The target is the bacterial toxin HigB-2.

Target sequence: MKSIFVESTIFEKYRESYLTDDEFSLFQAELMSDPKKGEVIQGTGGLRKIRVAGKDKGKRGGSRVIYYFLDDLQRFYLLTIYSKNEMSDLTADQKKQLKAFMEAWRNEQS

Starting minibinder sequence: MTLKEKAKKEFDEEVKRLGSAEKYAKENGLSALDILSYYLLAVIEGKDYRKYTFEELYKKYKYKEK

Modelled complex:
């Protein structure tokens, strides 16, 4: 089954700083084989976080990708990529706002 | 103010914030996915998204290098 990857402009801009083209291709293959492998970020309306082995070598010290998988269309929306040391803890309010944006955005994809 | 009234006020403010972001994105050739991604990036960096408009976040991140 063919899957479609849609990159946000931020993901597209930052991706090469974190992953080689080969590493990105492996990541895409991993997602296509198991679309829901990324852990759901509770309270965000279905955003998922997945650890990706990249230029930092190994998943523990590597990159994270935030994505959404739209099951009905078999599409991956790649929102952003970041390193372990860049992320702050998400507050309940931040999760609530992300959920509101996700729901509005998802309704537009129907 | 009751909890119900506070919740409605917060909801209305979020709807207005989203509407303003959508207007700015449309004027600049950006999609709703971009809005989500810019707010997500701000949240990841520990910023209080309520202190920023989407325009401010867009200008902040579109020239930033990683």
């Amino acid at each position: 089954m063919k899957s479609i990857f849609v990159e946000s402009t931020i993901f597209e801009k930052y991706r090469e700083s974190y992953l080689t083209d080969d590493e990105f291709s492996l990541f895409q293959a991993e997602l296509m084989s198991d679309p829901k492998k990324g852990e759901v970020i509770q309270g965000t309306g279905g955003l998922r976080k997945i650890r990706v082995a990249g230029k930092d070598k190994g998943k523990r010290g590597g990159s994270r990708v935030i994505y959404y998988f739209l099951d009905d269309l078999q599409r991956f929306y790649l929102l952003t990529i970041y390193s372990k040391n860049e992320m702050s803890d998400l507050t309940a309010d931040q999760k609530k706002q992300l959920k509101a944006f996700m729901e509005a955005w998802r309704n537009e994809q129907s | 103010m009751t909890l119900k009234e506070k919740a409605k006020k917060e909801f209305d403010e979020e709807v207005k914030r989203l509407g303003s972001a959508e207007k700015y994105a449309k004027e600049n050739g950006l999609s709703a996915l971009d809005i989500l991604s810019y707010y997500l990036l701000a949240v990841i960096e520990g910023k209080d998204y309520r202190k920023y408009t989407f325009e401010e976040l867009y200008k902040k991140y579109k020239y930033k290098e990683k």

All structures and binding effects described here are computed, and none has been measured.

The first step changes the starting binder's leucine 18 to phenylalanine, tyrosine 38 to lysine and leucine 41 to valine. The original residues touch target Phe101, Ile10, and Ile10 and Tyr14, respectively. The predicted binding outlook is strongly negative. No reliable bound arrangement emerges, possibly because nonpolar cover over target Ile10 is lost.

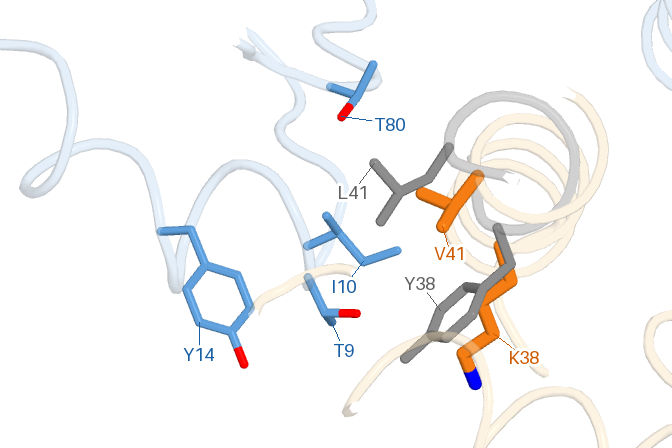
Leucine 41 to valine and tyrosine 38 to lysine near target Thr9, Ile10 and Tyr14, with old side chains gray, new ones orange and target residues blue. In every panel, a dashed line is a polar contact in that particular model; the text goes by what most predictions agree on, which may be fewer bonds.

The starting design remains the template for aspartate 34 to tyrosine and glycine 46 to leucine. Binder Asp34 hydrogen-bonds to target Thr9, including its backbone, while loop residue Gly46 grazes target Gln94. Under these replacements, the modelled interface becomes much weaker. The binder's placement is uncertain, and a bulky ring may be unable to reproduce the carboxylate's bonds.

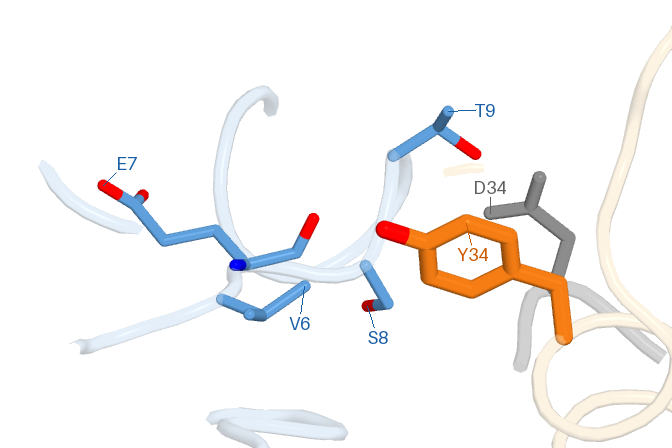
Aspartate 34 to tyrosine, overlaid on the earlier pose, beside target Ser8 and Thr9.

Next come glutamate 10 to leucine, phenylalanine 11 to tyrosine and valine 43 to methionine. Only binder Val43, in helix 2, has steady contacts, with target Gln94 and Leu98. The variant is predicted to gain affinity and becomes the template. Met43 keeps the same partners and the other new residues make no steady contact, so the gain has no clear explanation.

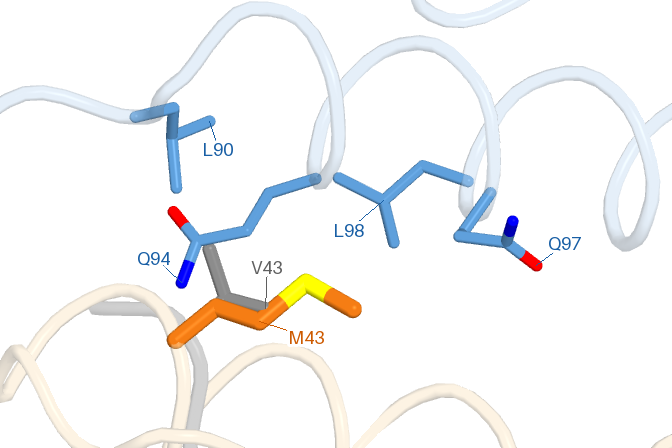
Valine 43 to methionine beside target Gln94 and Leu98.

The next step combines aspartate 34 to arginine, tyrosine 38 to histidine and isoleucine 44 to valine. The first two sites face target Thr9 and Ile10, while binder Ile44 meets target Ile66, Tyr82, Met87 and the Ser88 backbone. This combination sharply impairs predicted binding and is dropped. With no dependable pose, disruption around target Thr9 and Ile10 is only a possible cause.

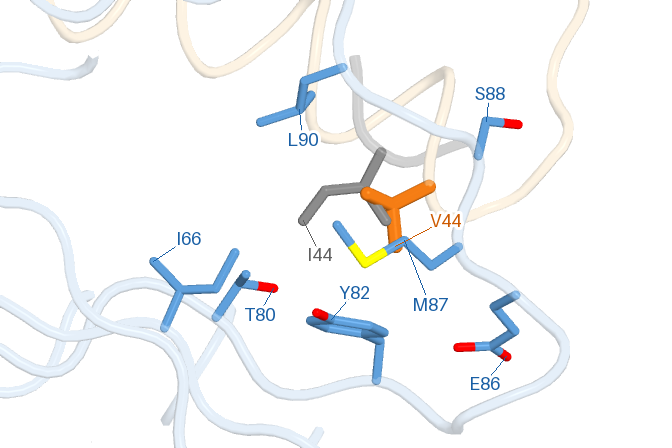
Isoleucine 44 to valine, overlaid on the earlier pose, near target Ile66, Tyr82 and Met87.

Glutamate 22 to leucine, leucine 33 to valine and leucine 41 to methionine follow. Binder Glu22 lies near the like-charged target Glu108, Leu33 rests on target Ser8, Tyr77 and Leu79, and Leu41 touches target Tyr14. The computed outlook is positive, and all three enter the template. Leu22 packs against target Glu108, Val33 trades target Leu79 for Val6, and Met41 also reaches target Ile10. Binder Tyr11 now engages target Glu103, Ala104 and Asn107. Relief of charge repulsion plausibly contributes, although no replacement is tested alone.

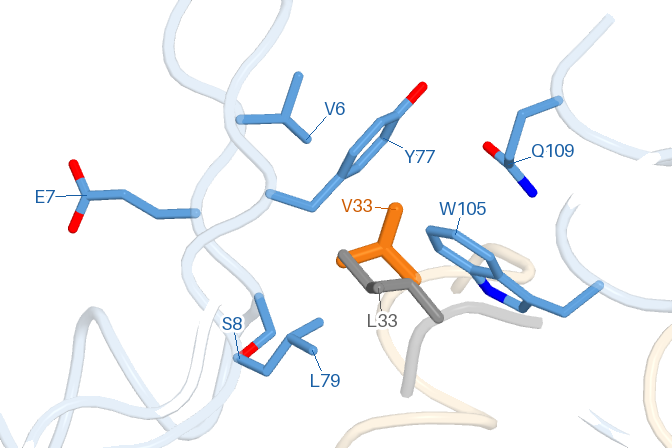
Leucine 33 to valine near target Val6, Ser8, Tyr77 and Leu79.

The following step changes lysine 6 to glutamate and isoleucine 44 to asparagine. Binder Lys6 has no steady partner, and Ile44 lies against the target's Tyr82 and its loop from Glu86 to Ser88. With this pair, the interface is expected to strengthen, and both are kept. Glu6 forms a salt bridge with target Lys96, and Asn44 hydrogen-bonds to the backbone of target Glu86 and Ser88. An amide may suit this loop because it can both donate and accept hydrogen bonds.

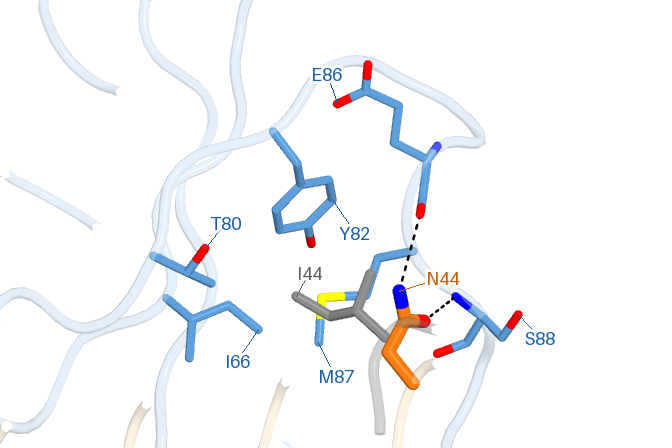
Isoleucine 44 to asparagine beside target Glu86, Met87 and Ser88.

Leucine 18 to glutamate is then paired with tyrosine 39 to phenylalanine. Both binder residues touch target Phe101, and Leu18 also covers target Ala104 and Trp105. The variant is predicted to lose much affinity and is discarded. Phe39 retains its contact, but Glu18 keeps only target Phe101 and sits near target Glu108. Lost packing and charge repulsion are likely contributors.

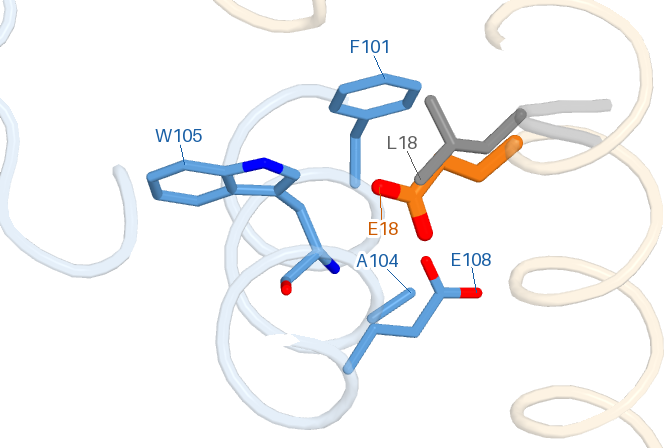
Leucine 18 to glutamate near target Phe101, Ala104, Trp105 and Glu108.

In helix 2, the next replacements are leucine 36 to glycine and serine 37 to alanine. Binder Leu36 contacts target Leu79, Phe101, Met102 and Trp105, while Ser37 touches target Ile10 and hydrogen-bonds to target Ser8 and the Leu79 backbone. The pair improves modelled binding and joins the template. Gly36 makes little contact, Ala37 packs against target Ile10 and Leu79, and binder Val33 gains target Leu79 and Trp105. Smaller residues may let the helix settle differently, offsetting the lost leucine.

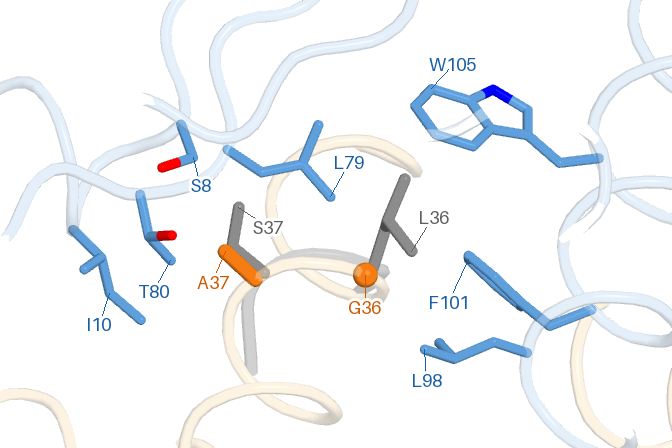
Leucine 36 to glycine and serine 37 to alanine near target Ile10, Leu79, Phe101 and Trp105.

Glutamate 6 to tryptophan and leucine 18 to glutamine come next. Binder Glu6 now only brushes target Lys96, and Leu18 lies on target Ala104 and Trp105. The outlook for predicted binding is very poor, so the template stands. No trustworthy complex results, perhaps because a polar amide suits this nonpolar patch badly.

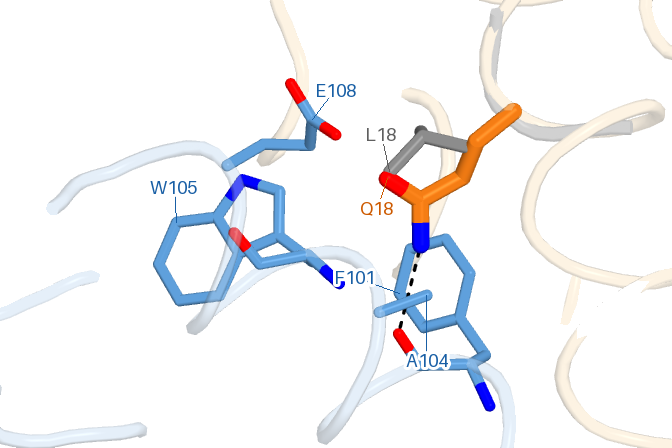
Leucine 18 to glutamine near target Ala104 and Trp105.

Another step makes asparagine 44 to aspartate, arginine 50 to leucine and lysine 64 to methionine. Binder Asn44 bonds to the target loop, Arg50 touches target Gln97, and the Lys64 backbone bonds to target Lys13 and Tyr14. Under these replacements, the computed interface weakens greatly, and none is kept. Leu50 holds its contact, but Met64 loses the bond to target Lys13 and Asp44 the bond to target Glu86. Aspartate's lack of a side-chain donor may account for the latter.

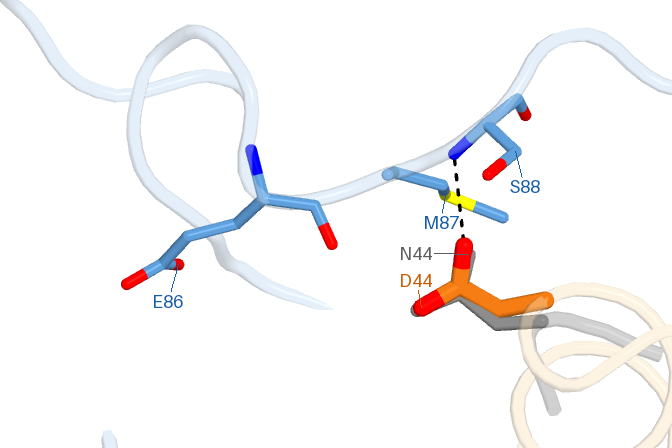
Asparagine 44 to aspartate beside target Glu86, Met87 and Ser88.

Leucine 10 to glycine, tyrosine 11 to leucine and lysine 66 to glutamate are tried together. Binder Leu10 touches target Lys96, Tyr11 packs against target Glu103 and Ala104 and bonds to Asn107, and Lys66 touches target Tyr14. This variant is expected to lose considerable affinity and is set aside. Gly10 and Glu66 have no steady partners, and Leu11 packs but lacks a hydroxyl for target Asn107. Any of these losses may matter.

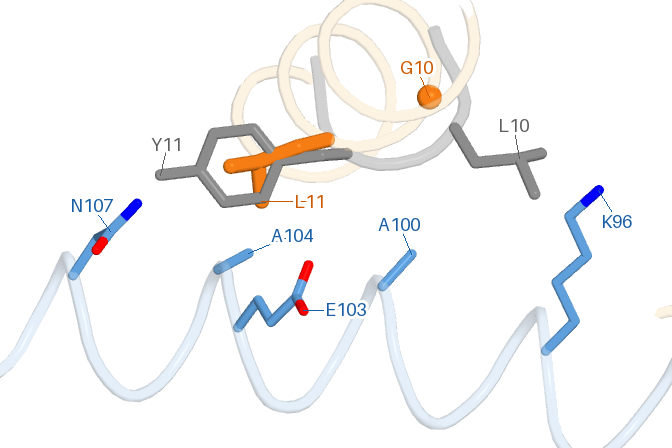
Tyrosine 11 to leucine and leucine 10 to glycine near target Lys96, Glu103, Ala104 and Asn107.

The same template receives glutamate 6 to methionine, isoleucine 35 to serine and tyrosine 38 to phenylalanine. The old residues meet target Lys96 (lightly), Phe101 and Ile10, respectively. The set severely impairs predicted binding and is not retained. The pose is unresolved, though serine would probably give target Phe101 less nonpolar cover.

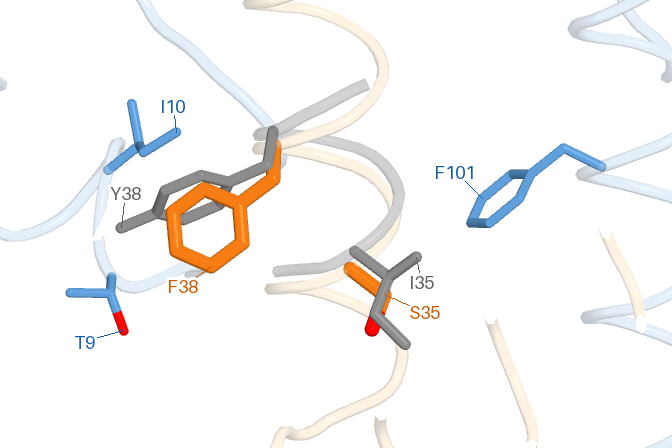
Tyrosine 38 to phenylalanine and isoleucine 35 to serine near target Thr9, Ile10 and Phe101.

Alanine 37 to valine, methionine 43 to leucine and lysine 64 to tryptophan follow. Binder Ala37 lies on target Ile10 and Leu79, Met43 spans target Leu90, Gln94 and Leu98, and Lys64 bonds to target Lys13 and Tyr14. The modelled outlook is markedly negative, leaving the template unchanged. Val37 adds target Ser8, but Leu43 misses target Leu90 and Trp64 loses target Lys13. The binder's Val33 and Leu40 also lose contacts, suggesting that valine crowds the helix.

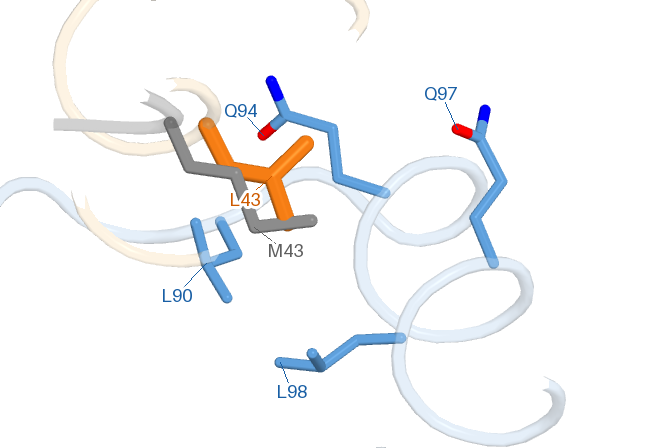
Methionine 43 to leucine near target Leu90, Gln94 and Leu98.

Valine 33 to leucine and asparagine 44 to isoleucine restore two starting residues. Binder Val33 contacts target Ser8, Tyr77, Leu79 and Trp105, and Asn44 holds the target loop. With this pair, the interface is predicted to become far weaker, and both are dropped. The binder shifts, placing Leu33 on target Leu70 and Ile44 on target Leu79 and Leu98. Residues accommodated earlier seem not to fit once their surroundings have changed.

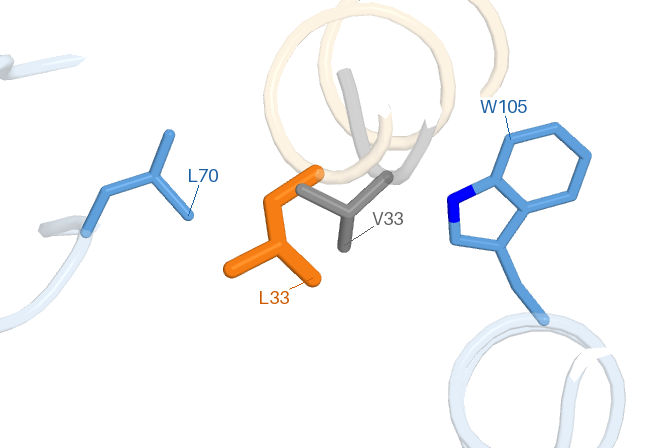
Valine 33 to leucine, with the old binder overlaid on the new pose, near target Leu70 and Trp105.

Methionine 43 to serine is next combined with lysine 62 to glutamine. Binder Met43 covers target Leu90, Gln94 and Leu98, and the Lys62 backbone bonds to target Lys13. The variant loses much of its computed affinity and is not adopted. Ser43 retains only target Gln94, probably being too short and polar for the leucines, while Gln62 just skims target Lys13.

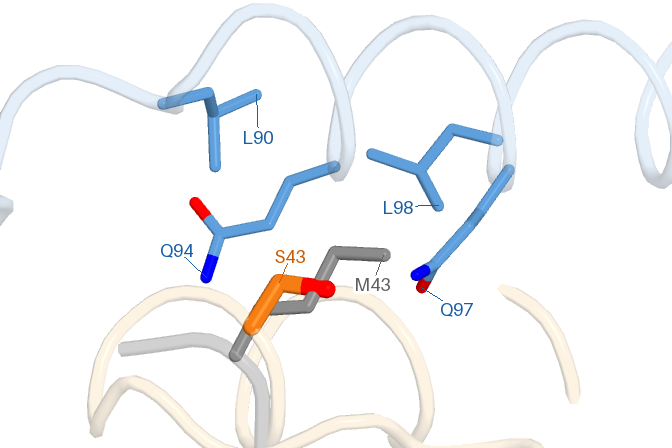
Methionine 43 to serine near target Leu90, Gln94 and Leu98.

A further step changes tyrosine 11 to threonine and aspartate 48 to asparagine. Binder Tyr11 engages target Glu103, Ala104 and Asn107, while Asp48 lightly touches target Gln97. The pair greatly impairs expected binding, so the template holds. Neither new residue has a steady partner, and binder Glu14 and Val15 lose contacts too. The tyrosine may help seat helix 1.

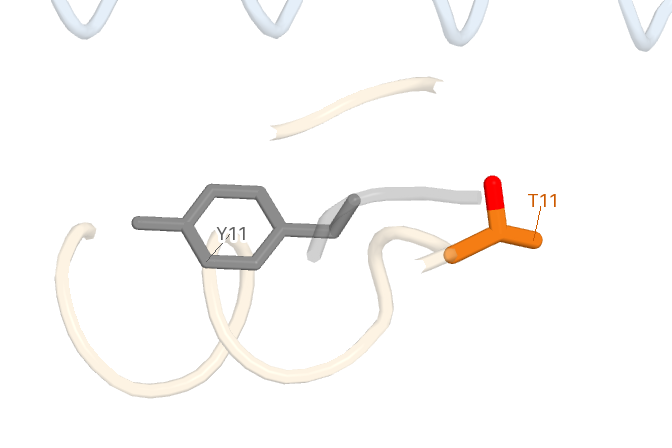
Tyrosine 11 to threonine, with the old binder overlaid on the new pose and no target residue close enough to draw.

Tyrosine 11 to arginine, valine 33 to threonine and tyrosine 38 to asparagine are then combined. The old residues sit by target Asn107, by Tyr77 and Leu79, and on Ile10, respectively. The predicted outlook is strongly negative, and the set is dropped. Arg11 moves to target Leu90, Thr33 grazes target Trp105 and Glu108, and Asn38 has no steady contact. Polar side chains probably cannot sustain the earlier packing.

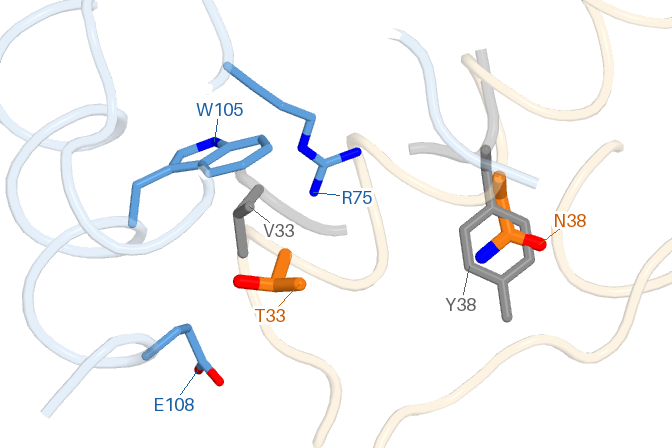
Valine 33 to threonine and tyrosine 38 to asparagine, with the old binder overlaid on the new pose, near target Trp105 and Glu108.

The best design is the template completed by leucine 36 to glycine and serine 37 to alanine. It is predicted to bind far better than the start, with a confidently modelled interface.

Final sequence: MTLKEEAKKLYDEEVKRLGSALKYAKENGLSAVDIGAYYLMAMNEGKDYRKYTFEELYKKYKYKEK

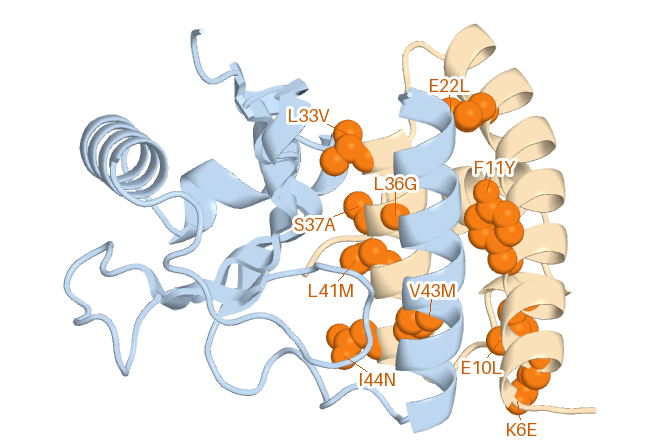
The final complex, with the target pale blue, the binder pale orange and side chains that differ from the start as orange spheres.

Because replacements come in groups, preferences at single positions are inferences. The predictions favor a largely nonpolar binder helix 2, with Val33 against target Tyr77 and Leu79, small residues at 36 and 37, and Ile35 and Tyr39 on target Phe101. Binder Tyr38 and Met41 cover target Ile10, Leu40 meets target Ile66 and Leu79, and the long Met43 reaches target Leu90 and Leu98. Polar anchors flank this stretch, with binder Asp34 bonding to target Thr9 and Asn44 to the backbone of target Glu86 and Ser88.

In helix 1, the predictions favor binder Tyr11 for packing and a bond to target Asn107, and leucines at 18 and 22 against target Trp105 and Glu108. They disfavor acidic residues near target Glu108, polar residues at binder positions 18, 33, 35 and 43, added bulk at 37, and loss of Tyr11, Asp34, Tyr38 or Asn44.